Q: A lone arginine sits on a loop beside the helices that form most of this site on a bacterial zinc ribbon domain-containing protein. The binder is a nanobody, numbered sequentially rather than by an antibody scheme.

The target: MMKTCAYCSEILDDSVMECPKCGRSMFIQTRTKAPSAGVSLKEDMALPKRTLSDLHLDILELLSEQRDFVNASQFIMSLPLENESQAQTAVMAIEEMVGAGLIEVKGRSKIRISPKGKETYDREKDLVGPE

The starting nanobody: QVQLQESGGGSVQAGGSLKLSCAASGRIYYINDMGWFRQAPGQDREFVATIFLFGGTDYADSVKGRFTISRDNAKNTGYLQMNSLKPEDTAVYYCAAEAFEDPGSNGLETYWGQGTQVTVSS

How do they meet?

A: All structures and binding outcomes here are computed, and none has been measured. In the binder's CDR1, R27 forms a salt bridge with target E84, Y29 lies against target E82, N83, E84 and A87, and Y30 covers target I76, M77 and V91 while hydrogen bonding to target S73. In CDR2, F52 meets that arginine, target R108, and F54 nestles among target A72, I76, I94, E95 and I111. Framework N73 hydrogen bonds to target E95, and CDR3's F100 rests on target M77. This is our first template, meaning the best design so far.

Q: How would you characterise the impact of F52Y on the bound state?

A: It is predicted to be about unaltered, so the template stays. The pose shifts and binder Y29 reaches target L81, but either ring lies against target R108, suggesting that the hydroxyl adds little.

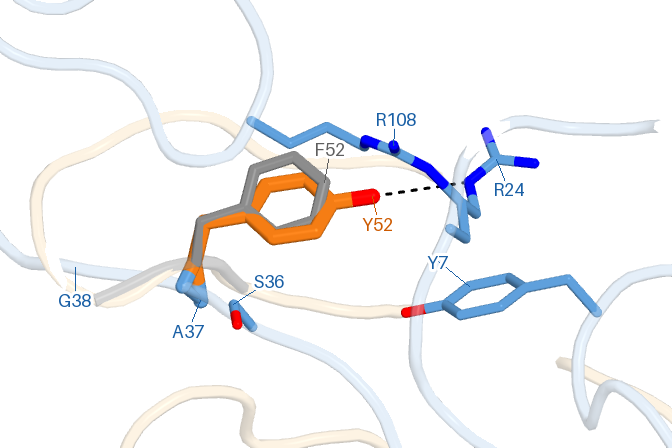
F52Y near target R108, with the old binder laid onto the new pose, the old side chain gray, the new one orange and target residues blue. These views use one predicted model apiece and draw its polar contacts as dashes; the text goes by what most predictions agree on, which may be fewer bonds.

Q: Does G56E/T110V cost us anything in binding?

A: Yes, predicted binding falls. Neither G56 in CDR2 nor T110 in CDR3 touches the target consistently, and the mutant cannot be placed reliably, so contacts don't explain the loss.

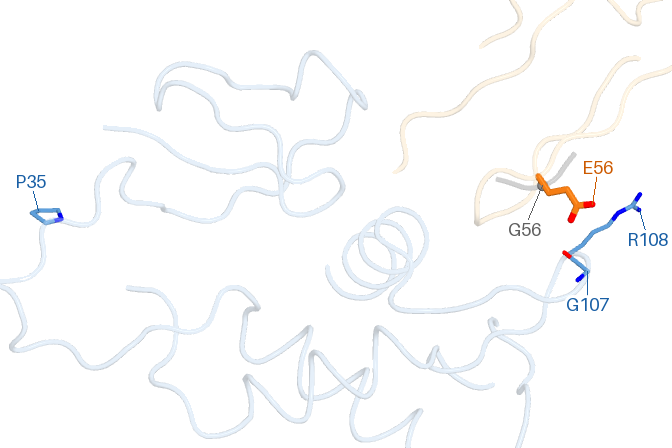
G56E with target P35, G107 and R108.

Q: How does L53G/G55Q, in CDR2, stack up against the template?

A: Far behind it in predicted binding, with no dependable pose. Binder L53 only grazes target I76 and V91, and binder G55 has no lasting contact. Removing one glycine and adding another may reshape the loop carrying F54, though neither change is tested alone.

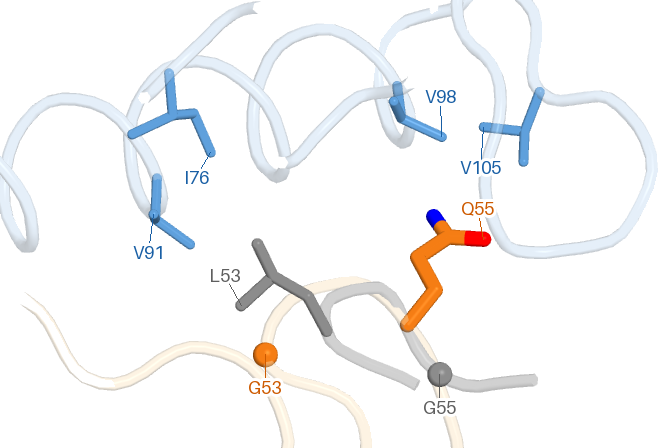
L53G/G55Q with target I76, V91, V98 and V105.

Q: Consider T57A/L108P. Does it raise, lower or preserve binding?

A: It roughly preserves predicted binding and isn't kept. CDR2 position 57 stays off the target, while proline in CDR3 drops a faint touch on target S73. In the shifted pose, binder R27 loses target E84 and binder Y29 loses its hydrogen bond to the target E82 backbone. New packing, of binder Y29 on target M77 and binder F54 on target V91, may compensate.

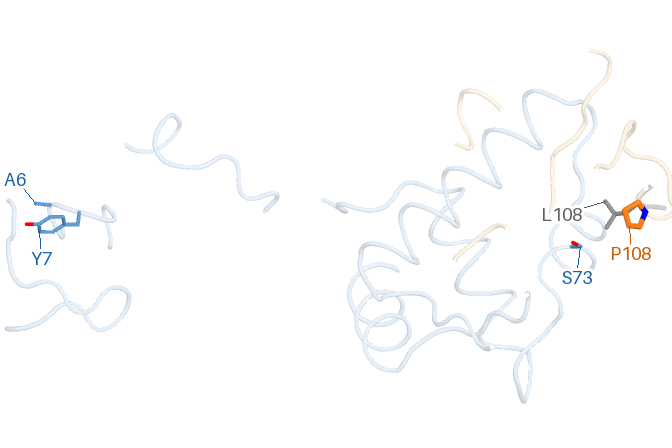
L108P with target A6, Y7 and S73.

Q: Where does F52L/F54L stand relative to the template?

A: Far behind in modelled binding. The CDR2 rings that meet target R108 and the pocket around target I94 both become smaller, branched side chains, and no convincing pose emerges. Lost aromatic surface is a plausible cause, but the blame can't be divided.

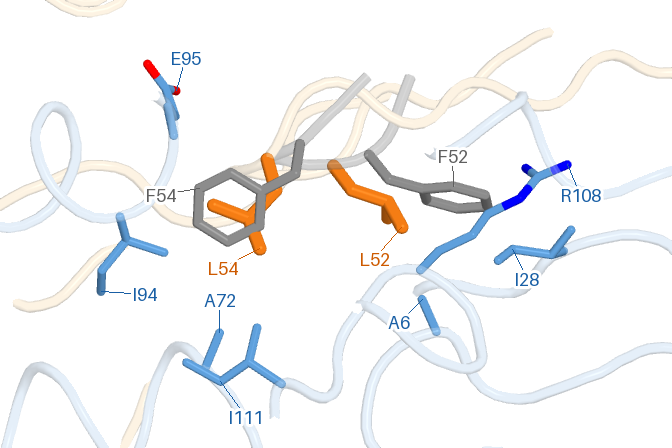
F52L/F54L with target A72, I94, E95, R108 and I111.

Q: Is Y30W/F54L predicted to be the better binder?

A: No, it is predicted comparable, in a different pose, and the template stays. Binder W30 covers the same patch as tyrosine without the hydrogen bond to target S73. Binder L54 reaches only target I94 and V105. Leucine can therefore serve at 54 in this pairing, which hints that F52L contributes to the previous loss.

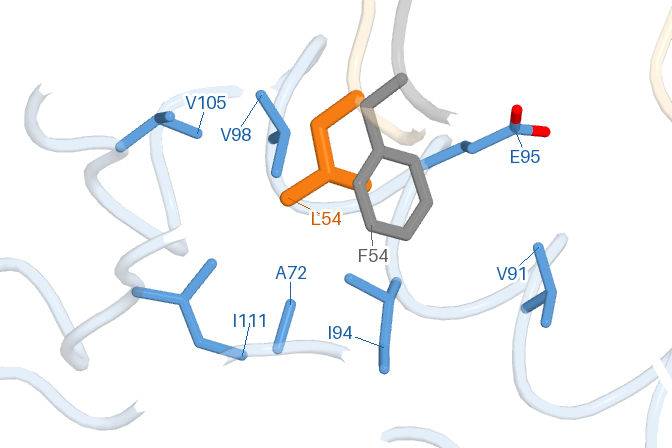
F54L with target A72, I94, E95 and V105.

Q: What does D58P/Y59F do to the bound state?

A: It is predicted to destabilise it. Neither CDR2 residue has a steady target partner in the template, and the mutant's placement is uncertain. Proline might strain the backbone, but the contacts offer no explanation.

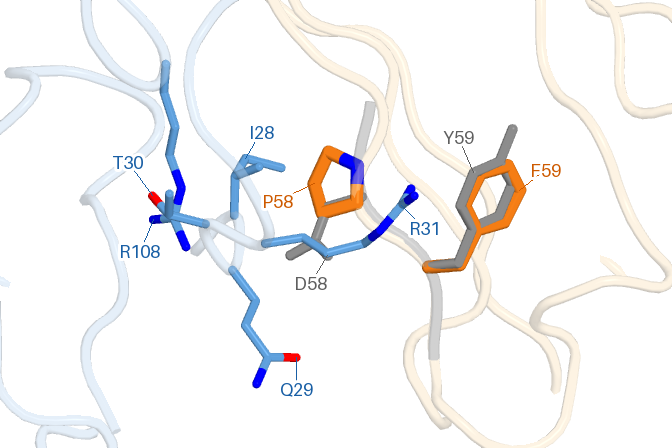
D58P/Y59F laid onto the template's pose, with target I28, Q29, T30, R31 and R108.

Q: Is there a binding cost to Y29P/D33G, in CDR1?

A: Yes, binding is expected to weaken, and no reliable pose is found. Binder D33 has no steady contact here, but binder Y29 lies along the target loop and hydrogen bonds to its backbone at E82. Proline lacks both the aromatic ring and a hydrogen bond donor, a likely problem, although the glycine may also matter.

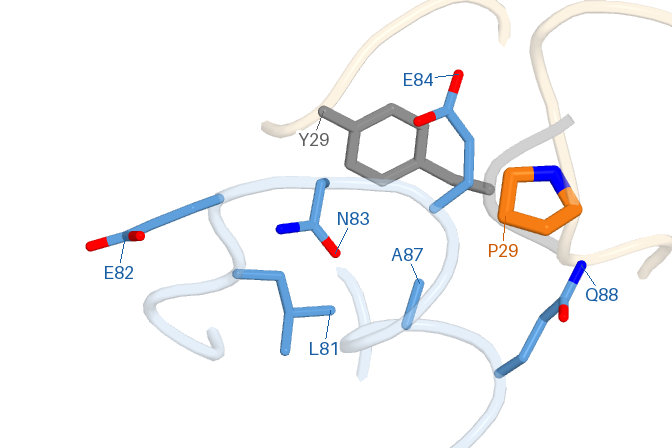
Y29P laid onto the template's pose, with target E82, N83, E84 and A87.

Q: How does L53Y/L108E compare with the template?

A: Its predicted binding is far weaker, and its pose is unresolved. Both leucines only brush the target, binder L53 at target I76 and V91, and binder L108 at target S73. A bulky ring may crowd the interface, or a new charge may be poorly accommodated.

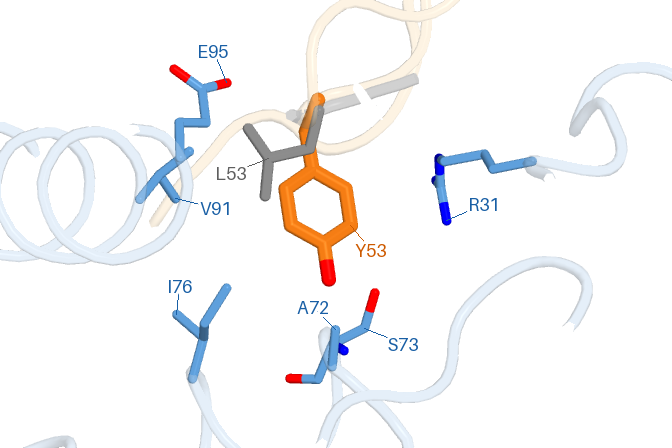
L53Y with target A72, S73, I76 and V91.

Q: Take F54Y/F100Y. Does binding rise, fall or hold?

A: It is predicted to rise, and this mutant becomes the template. Binder Y54 stays in the pocket and hydrogen bonds to the backbone of target V91, giving its polar tip a partner in greasy surroundings. As the pose shifts, backbone hydrogen bonds link binder L53 and Y54 to target S109, and binder N73 to target Q88. Binder Y100 still rests on target M77. The new contacts cluster around 54, but neither change can claim the gain alone.

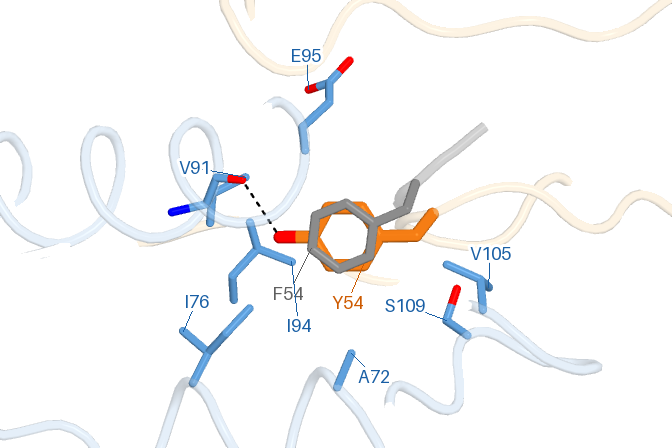
F54Y with target A72, I76, V91, I94, E95, V105 and S109.

Q: Where does I28L/D33E stand against that template?

A: About level in predicted binding, so it isn't adopted. CDR1 position 28 bonds to target E84 through its backbone, which either side chain allows. Binder D33 has a salt bridge to target R108 in this template; E33 loses it, but binder D58 takes it up. The shift also brings binder N32 against target S73, while breaking the salt bridge to target E84 and the bonds to target S109.

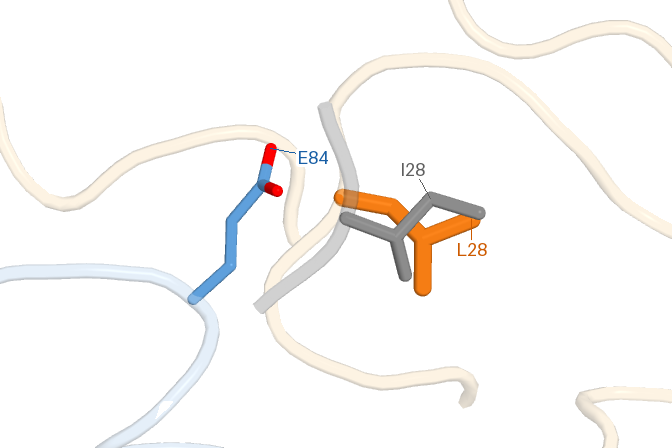
I28L with target E84.

Q: Is Y30F/F52Y predicted to bind better?

A: Yes, and both changes enter the template. Binder F30 gives up hydrogen bonding to target S73 but still covers target S73, I76, M77 and V91, and binder Y52 stays on target R108. The pose shifts, with binder Y29 gaining target M77 and losing its bond to target E82. Salt bridges to target E84 and R108 also go. Since F52Y alone is neutral in the starting design, a plain ring at 30 may suit this mostly nonpolar patch, though the backgrounds differ.

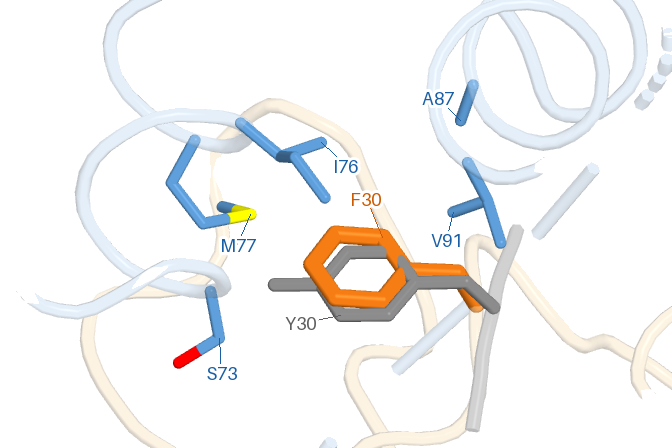
Y30F with target S73, I76, M77, A87 and V91, the old binder laid onto the new pose.

Q: How does Y54R affect the bound state?

A: It is strongly destabilised in the prediction, with no trustworthy pose. This single change removes the ring lying among target A72, I94, E95 and V105. Even with target E95 nearby, the largely hydrophobic pocket probably can't accommodate a long, charged side chain.

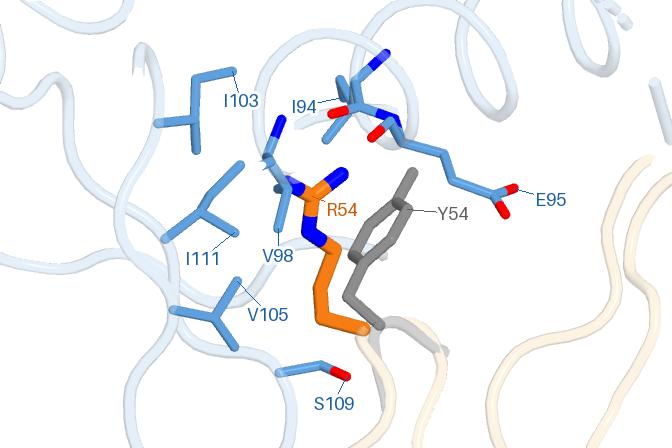
Y54R laid onto the template's pose, with target I94, E95, V105 and S109.

Q: Does D33Y/Y54A cost any binding?

A: Yes, computed binding drops. Binder position 33 has no steady contact before or after, while binder A54 reaches only target V105. Binder L53 settles against target I76 and V91 but loses its bond to target S109. An underfilled pocket seems the likeliest cause, though D33Y may contribute.

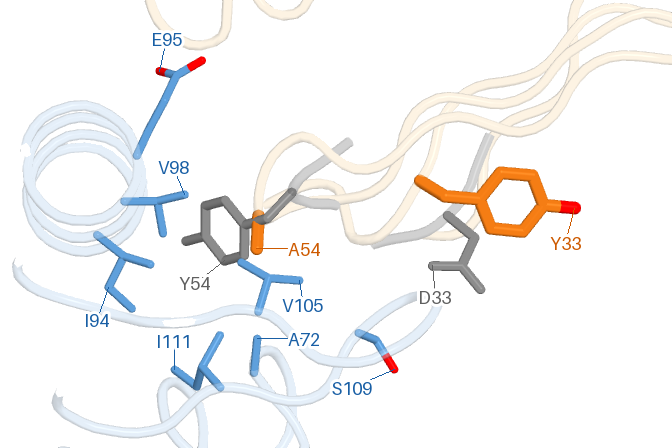
D33Y/Y54A with target A72, I94, E95, V105 and S109.

Q: How does Y54F/S105D measure up to the template?

A: Roughly level in predicted binding, so Y54 stays. The hydrogen bonds to target V91 and S109 disappear, but binder F54 packs against target I76 and V91, perhaps making up the difference. CDR3 position 105 skims target M77 either way. Filling the pocket appears to matter more than the hydroxyl.

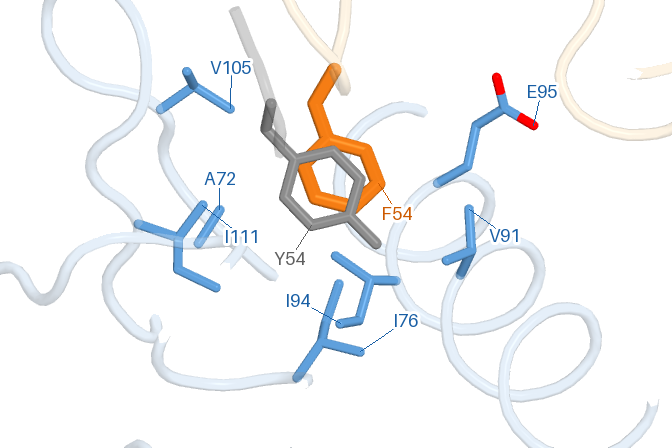
Y54F with target A72, I76, V91, I94 and E95.

Q: Consider E101T, in CDR3. Does it raise, lower or preserve binding?

A: It raises predicted binding and joins the template. Neither side chain has a steady target contact, so direct contacts don't explain the gain. Elsewhere, binder R27 regains its salt bridge with target E84, and binder L108 replaces Y29 against target M77. The effect may come through loop shape or the removed charge.

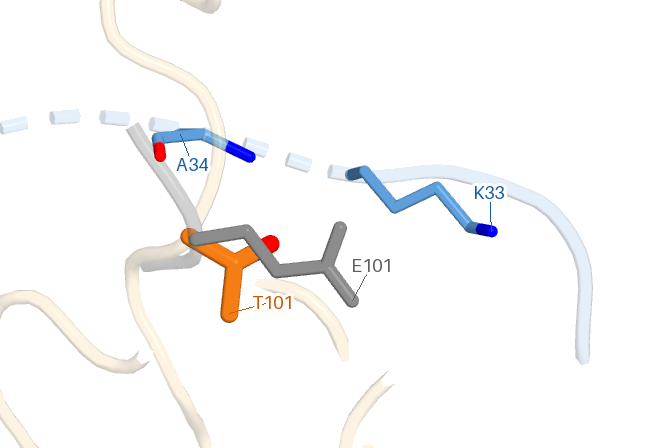
E101T with target K33 and A34.

Q: Where does T110S stand relative to the template?

A: Level with it in predicted binding, and it isn't carried forward. The pose shifts, but this CDR3 position stays off the target, so losing a methyl group probably matters little.

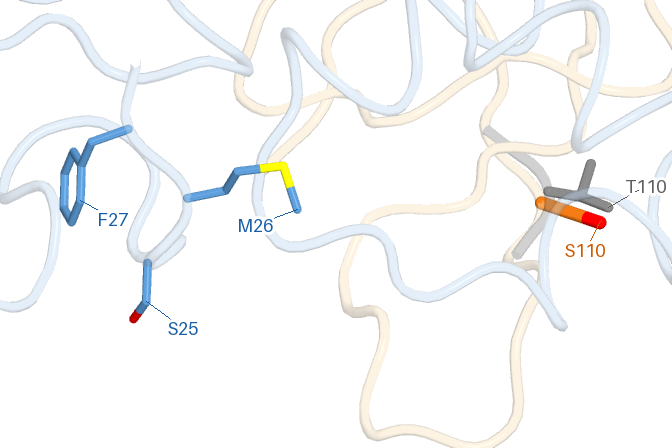
T110S with target S25, M26 and F27.

Q: Which design is best overall?

A: The one carrying Y30F/F52Y/F54Y/F100Y/E101T. It is predicted to bind far better than the start, with a confidently modelled interface.

Its sequence: QVQLQESGGGSVQAGGSLKLSCAASGRIYFINDMGWFRQAPGQDREFVATIYLYGGTDYADSVKGRFTISRDNAKNTGYLQMNSLKPEDTAVYYCAAEAYTDPGSNGLETYWGQGTQVTVSS

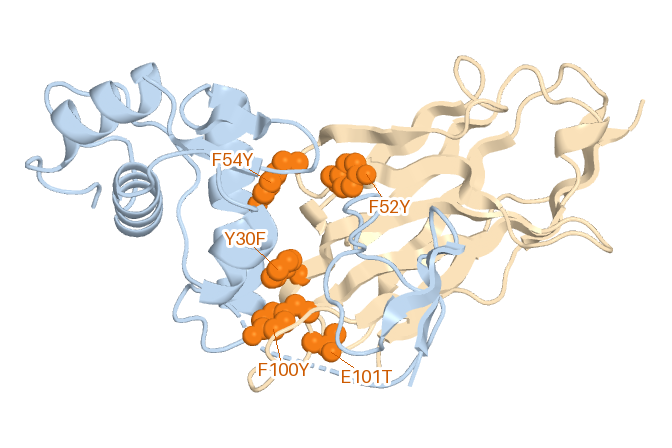
The whole final complex, with the target pale blue, the binder pale orange and side chains that differ from the start as orange spheres.

Q: What does this target want from a binder?

A: The predictions favour aromatic rings on its nonpolar surfaces. Binder position 54 suits tyrosine or phenylalanine in the pocket around target I94, with leucine tolerated in one pairing. Binder F30 covers target I76, M77 and V91, binder Y29 lies along target N83, E84 and A87, and rings at binder 52 and 100 meet target R108 and M77 respectively.

Around that core, binder R27 and D58 pair with target E84 and R108, and the CDR2 backbone bonds to target S109, though such polar links can be traded. At binder 101, threonine is favoured over glutamate.

The predictions argue most clearly against arginine at binder 54. With less certainty, because the changes come in pairs, they also disfavour alanine there, losing both rings at 52 and 54, proline at 29 or 58, and the replacements tried at L53, G55 and G56.